RsfS is the bacterial ribosomal silencing factor, a protein that keeps the two ribosomal subunits from joining. The site considered here spans a face of its β-sheet, an adjoining helical segment and nearby loops, where aromatic and aliphatic side chains lie among acidic ones.

The target sequence is: MNVEEKAKRCAELAGDYKAEQIVLLNVQGLCSYADYFVICSGRSTRQVQGIADHIEQEMKKHGIRPLGVEGLREGHWVLMDYDDVIVHIFYEPIREIYDLEGLWIDAKTEYLSTVQG

The starting binder is a helical miniprotein of 84 residues: PIDPETLAEGIDQAYELAKGAPRSPRAQMIAALVLSRMALRIDPEDPEALRIIDEAYERFIALMEEYGNEATARFLREKRRLVQ

Folding the sequences together gives this model.
């Protein structure tokens, strides 16, 4: 599974668990520690935790384990480090405060059409 | 712009993520980037917001020094100068 396929798989899995505002950022050449960010939101800290657990369980079925998972206990900001892909799962209000996407405005951005509706 | 109470909450959550990740320089750097982003979104003429963000830089720098993340500590020192 190449890096883009891995990022898209994580994004799809987030959508399966009802994550909102799912964005893929291609940060190749803009960032020295990753190629893709997957950014999404949950409406509650419990949903954030559920999204993270779902991604981890399903990726494990493909033999892919994260190098680390941070913030899971609190469910405010979960960071899943898949080496060349970093998954960010935010409790919705925290995402608004950080505007992480604004750091990478020059990145090629792909929105998954899971916009509410 | 971010008000001081919301700023303090966002800083605390970013700090806790970095603190909980002593063996992840990537998580530490990403939390530092989030801090620098919040700093750009304050009212630059609000002395309470300026004090909160400067104290946040001090806390984050100390944490990066404790964890031995010299690159992130340097980044934070540079960004701190921009806020005065």
């Amino acid at each position: 599974m190449n890096v883009e396929e891995k990022a898209k798989r994580c994004a799809e899995l987030a959508g399966d668990y009802k994550a909102e505002q799912i964005v893929l950022l291609n940060v190749q050449g803009l960032c020295s520690y990753a190629d893709y960010f997957v950014i999404c939101s949950g409406r509650s800290t419990r949903q954030v935790q559920g999204i993270a657990d779902h991604i981890e369980q399903e990726m494990k079925k493909h033999g892919i384990r994260p190098l680390g998972v941070e913030g899971l206990r609190e469910g405010h900001w979960v960071l899943m480090d898949y080496d060349d892909v970093i998954v960010h799962i935010f409790y919705e209000p925290i995402r608004e405060i950080y505007d992480l996407e604004g750091l990478w405005i020059d990145a090629k951005t792909e929105y998954l059409s899971t916009v509410q509706g | 712009p971010i008000d001081p109470e919301t700023l303090a909450e966002g800083i605390d959550q970013a700090y806790e993520l970095a603190k909980g990740a002593p063996r992840s320089p990537r998580a530490q750097m990403i939390a530092a980037l989030v801090l620098s982003r919040m700093a750009l979104r304050i009212d630059p003429e609000d002395p309470e917001a300026l004090r909160i963000i400067d104290e946040a830089y001090e806390r984050f720098i100390a944490l990066m020094e404790e964890y031995g993340n010299e690159a992130t500590a340097r980044f934070l020192r540079e960004k701190r100068r921009l806020v005065q």

The binder's first two helices face the site, which includes target F37, E70, W77, L79, D81 and H88 on strands, I97, Y98 and L103 in helices, and Y33, D83 and D99 in loops. All structures and outcomes below are computed by a predictive model rather than measured, and real binding may differ. Each design is made from, and compared with, the best so far, called the reference.

The first design carries R26K in the second helix, where the arginine forms salt bridges with target D81 and D83 and hydrogen bonds to the backbone of Y33 and D83. It comes out far ahead in the prediction and becomes the reference. The lysine keeps the bridge to target D81 and the bond to D83, and lies against Y33 and D81. Its smaller charged group may fit this acidic corner more easily.

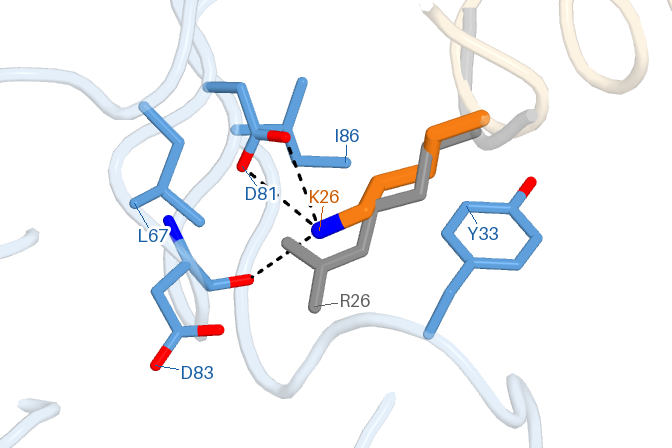
R26K near target Y33, D81 and D83, with the old side chain in gray, the new one in orange and target residues in blue. Throughout, dashed lines are the polar contacts of just the one model drawn; only those that persist from model to model count as bonds in the text.

A14W replaces a first-helix alanine that rests on target Y98 and hydrogen bonds to it through the backbone. By the model, this design is much less likely to bind. It cannot be placed reliably on the target, probably because an indole has no room where the helix approaches so closely.

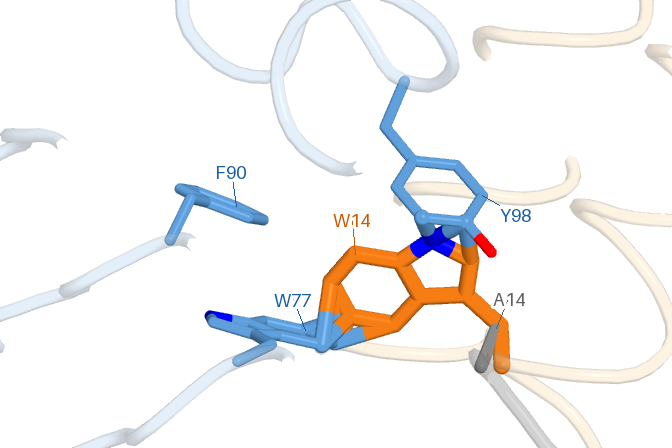
A14W beside target W77, F90 and Y98.

L17F/I30E changes a first-helix leucine touching target E70 and W77, and a second-helix isoleucine touching Y33, W77, L79 and H88. The pair comes out ahead, and both substitutions are carried forward. Binder F17 extends its contacts to target G71 and L79, while binder E30 reaches F37 and hydrogen bonds to Y33 and H88. Binder S24 and A27 now meet target E70, though Q13 loses target H76 and M38 loses target I97. Fuller coverage of the sheet may explain the gain, which cannot be assigned to either substitution from this design.

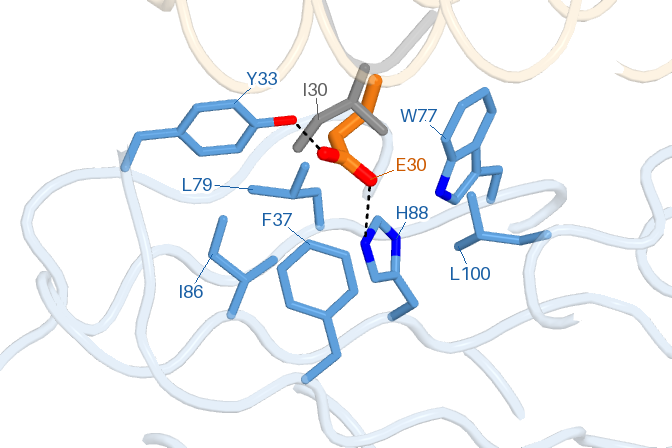
I30E among target Y33, F37, W77, L79 and H88.

E30M exchanges that hydrogen-bonding glutamate for methionine. The prediction is essentially unchanged, and E30 stays. Methionine gives up the hydrogen bonds but still touches target F37, W77, L79 and H88, suggesting that nonpolar packing deep in this pocket can make up for them.

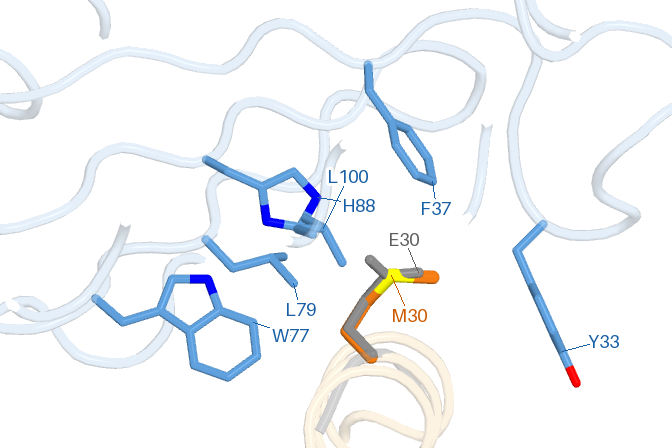
E30M among target Y33, F37, W77 and H88.

F17V/K26Y replaces both the ring lying on the target's sheet and the lysine, which in the current reference pairs with target D81 and D83. The design falls far behind, and the model finds no dependable arrangement for the complex. Lost packing and lost charge could each contribute.

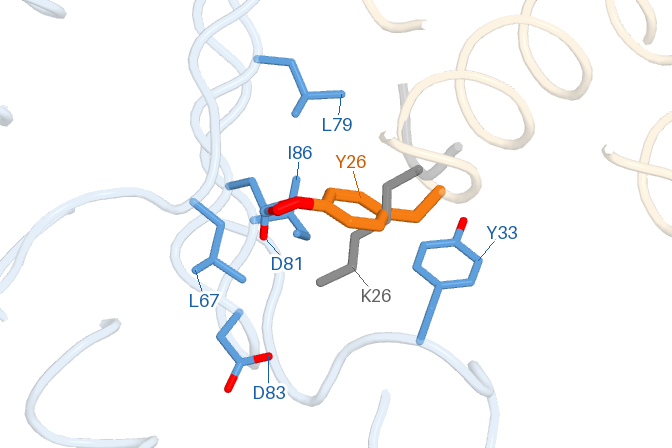
K26Y, from F17V/K26Y, near target Y33, D81 and D83.

A27T alters a second-helix alanine in contact with target E70. Binding is predicted to be about as likely as before, and the alanine is retained. Threonine touches the same glutamate, apparently fitting without adding anything.

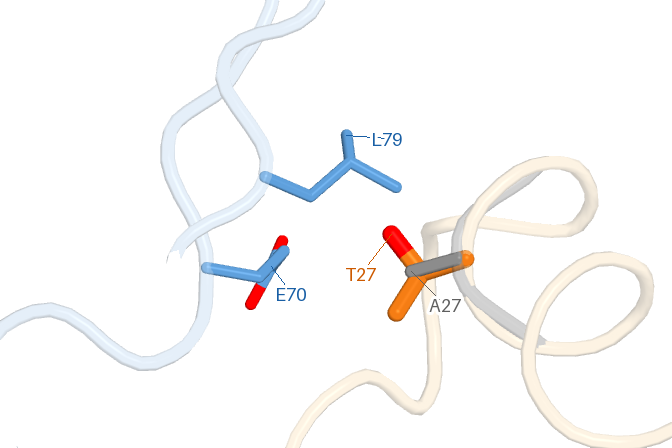
A27T beside target E70 and L79.

E30D shortens the glutamate that bonds to target Y33 and H88 and reaches F37. The model rates this design much less likely to bind. Aspartate preserves the charge and hydrogen bonds but loses target F37 and L79. Taken with the methionine result, this suggests that reach matters more here than negative charge.

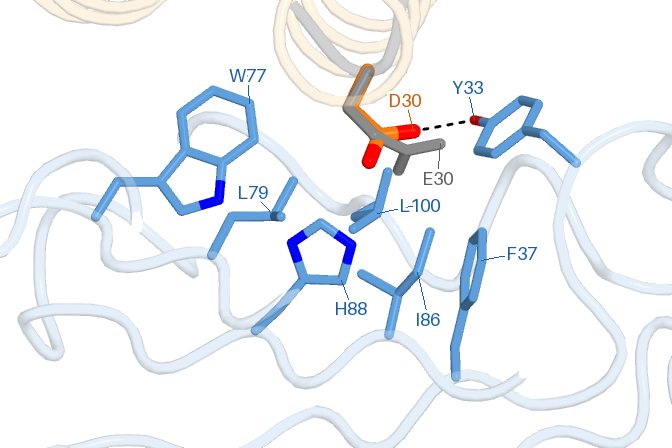
E30D among target Y33, F37, L79 and H88.

With A27V, the alanine next to target E70 becomes valine. This design comes out behind. Valine adds a contact with target L79, but binder S24 leaves E70 and binder A31 leaves W77. Since the similarly sized threonine is tolerated, wholly nonpolar bulk may be harder to accommodate beside the target's carboxylate.

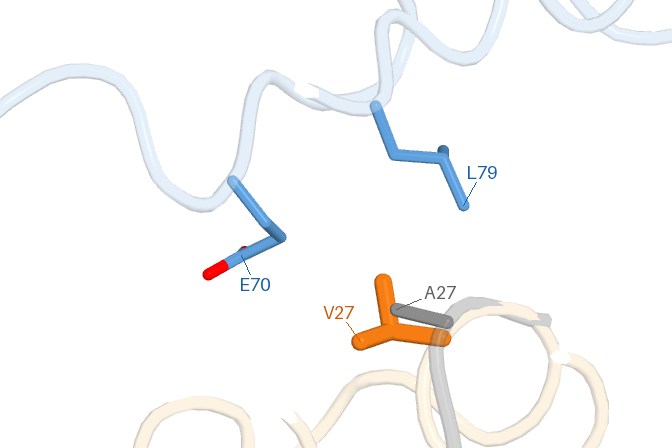
A27V beside target E70 and L79.

K26Y on its own replaces the lysine paired with target D81 and D83. It lands far behind in the prediction. Tyrosine touches only target Y33, and binder E30 loses its hydrogen bond to target H88. A neutral ring seems unable to stand in for a cation among these acids.

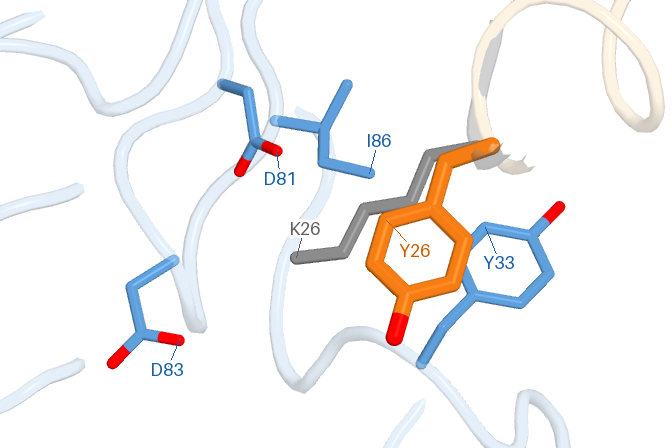
K26Y alone, near target Y33, D81, D83 and I86.

E30P puts proline in place of the glutamate occupying the pocket around target F37 and H88. Binding becomes much less likely, by the model. The hydrogen bonds and the contacts with target F37 and L79 disappear, although binder V34 gains target L100. Proline is probably too short and may also distort the helix.

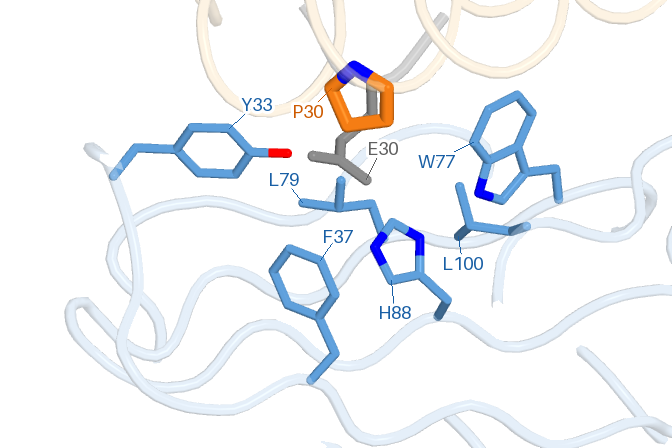
E30P among target Y33, F37, W77 and H88.

F17H changes the ring that covers target E70, G71, W77 and L79. The design trails the reference. Histidine hydrogen bonds to the backbone of target W77 but touches only that residue, so the new bond appears not to repay the loss of broad packing.

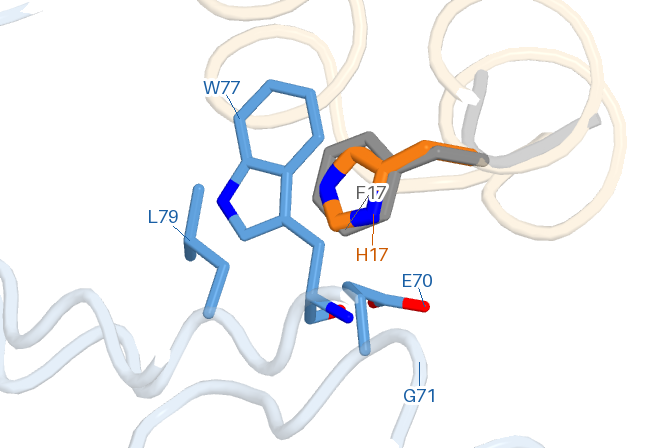
F17H near target E70, G71, W77 and L79.

A27L places leucine where alanine meets target E70. The prediction puts it far behind. Leucine reaches target L79, while binder S24 loses E70 and binder K26 no longer lies closely against D81. The larger side chain plausibly pushes its neighbors out of position.

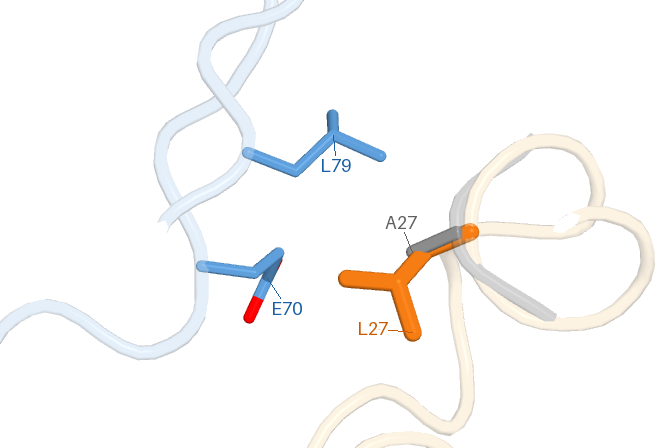
A27L beside target E70 and L79.

L40Q changes a second-helix leucine that has no consistent contact with the target. This design is more likely to bind, by the model, and becomes the reference. Glutamine only grazes target L103, so the contacts do not explain the gain. A polar residue may simply suit the edge of the interface.

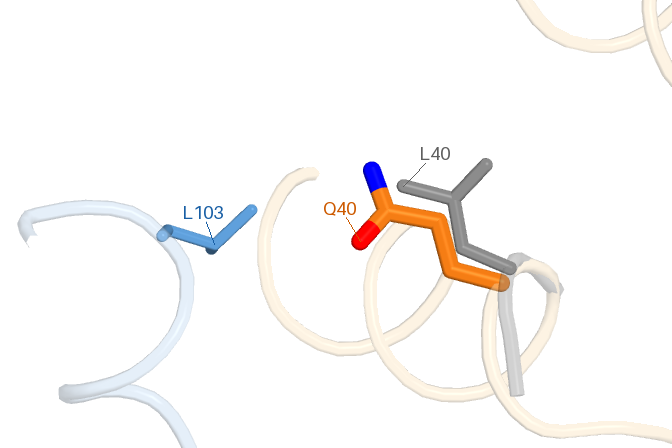
L40Q near target L103.

E30R reverses the charge of the residue bonded to target Y33 and H88. The design comes out far behind, with no well-defined placement on the target. Arginine's long, positively charged side chain is probably more than this largely nonpolar pocket can accept.

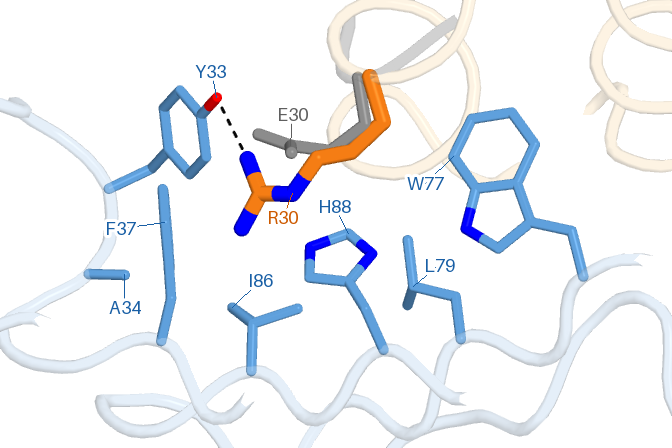
E30R among target Y33, F37, W77 and H88.

A27L is now made in the reference containing Q40, again replacing the alanine against target E70. Predicted binding is once more much less likely. Leucine again reaches target L79, and this time binder F17 loses target G71, consistent with crowding in either background.

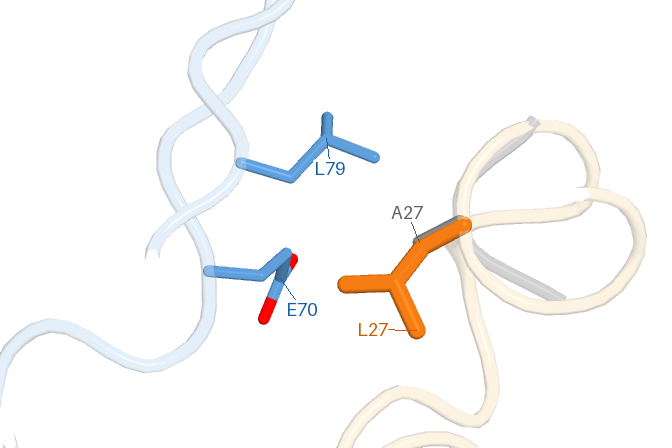
A27L in the Q40 binder, beside target E70 and L79.

A31F enlarges a second-helix alanine resting on target W77. It comes out behind in the prediction. The phenyl ring finds no partner beyond that tryptophan, and may hinder the close approach that a methyl group allows.

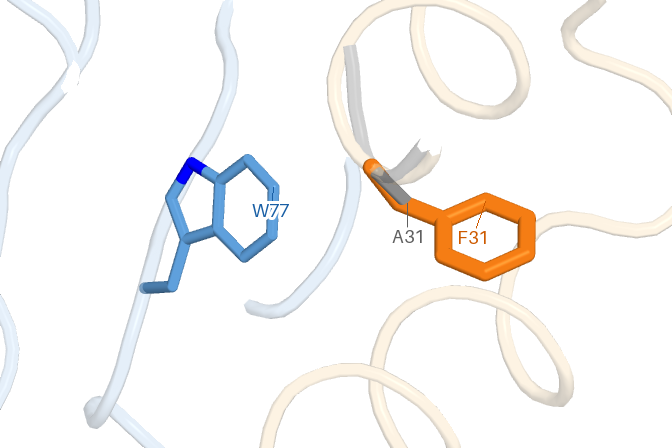
A31F beside target W77.

I11V/E30I trims a first-helix residue outside the interface and returns the glutamate bonded to target Y33 and H88 to isoleucine. The model finds this design less likely to bind. Binder V11 stays clear of the target, I30 lacks the hydrogen bonds and misses target F37 and L79, and binder A27 loses target E70. Position 30 is the likelier cause, though its effect is not isolated.

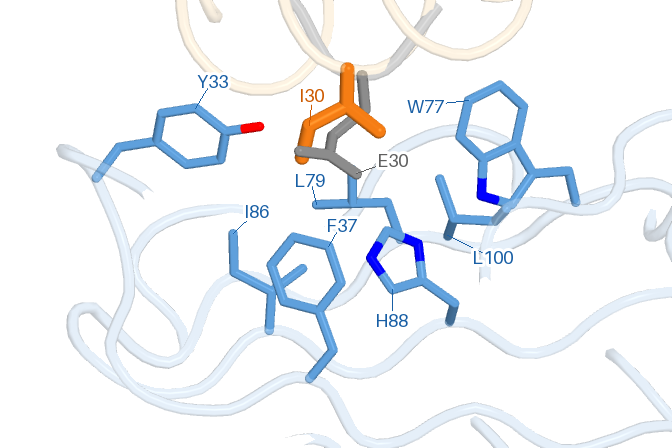
E30I among target Y33, F37, L79 and H88.

A14Q/V34L enlarges the alanine on target Y98 and a second-helix valine touching target W77, Y98 and L100. The pair falls far behind. Both new residues keep the same partners, but binder L33 loses target L103. Extra bulk around target Y98 may wedge the surfaces apart, and either substitution could be responsible.

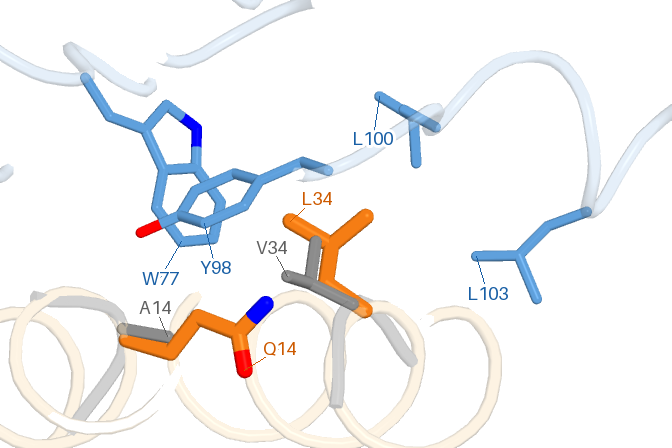
A14Q/V34L near target W77, Y98, L100 and L103.

I52V/E66A changes third-helix residues that make no lasting contact with the target. The prediction is about level, and the reference stands. Neither replacement engages the target, which probably accounts for the lack of effect.

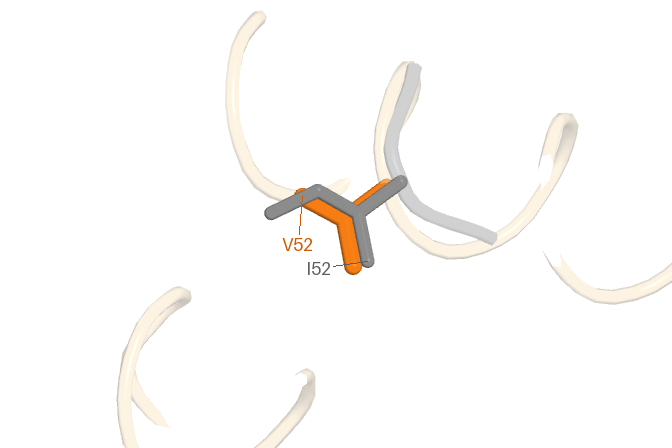
I52V, with no target residue close enough to be drawn.

The best design overall is L17F/R26K/I30E/L40Q, which has a confidently modelled interface and is predicted to be much more likely to bind than the start. Its sequence is: PIDPETLAEGIDQAYEFAKGAPRSPKAQMEAALVLSRMAQRIDPEDPEALRIIDEAYERFIALMEEYGNEATARFLREKRRLVQ

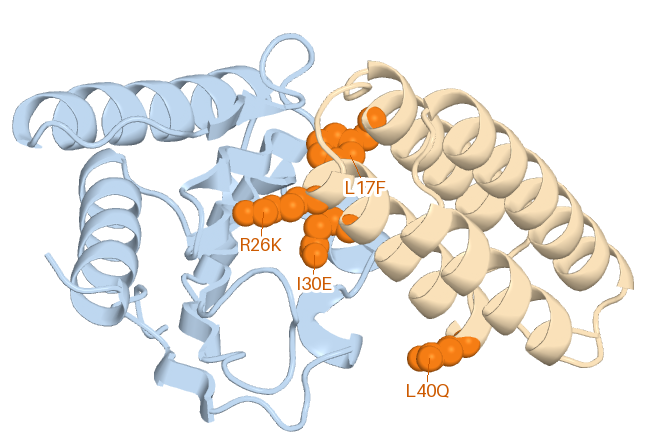
The whole final complex, with the target in pale blue, the binder in pale orange and side chains that differ from the start as orange spheres.

Against RsfS, the predictions favor a binder that covers the sheet around target W77 and L79 and meets the surrounding acids with positive charge. Binder position 17 suits a broad nonpolar ring such as phenylalanine. Position 30 suits glutamate or methionine, flexible side chains that reach target F37, and position 26 suits lysine, facing target D81 and D83. At the other end of the interface, binder V34 and M38 lie on target Y98, binder R37 pairs with target D99, and binder R41 bonds to the backbone of target E96 and I97, although none of these is varied alone. Glutamine is preferred to leucine at peripheral position 40.

The predictions also favor small residues where the helices approach the target: alanine at binder positions 14 and 31, and alanine or threonine at 27. They disfavor bulky side chains at those positions, tyrosine in place of the charge at 26, histidine at 17, and a short, rigid or positively charged residue at 30.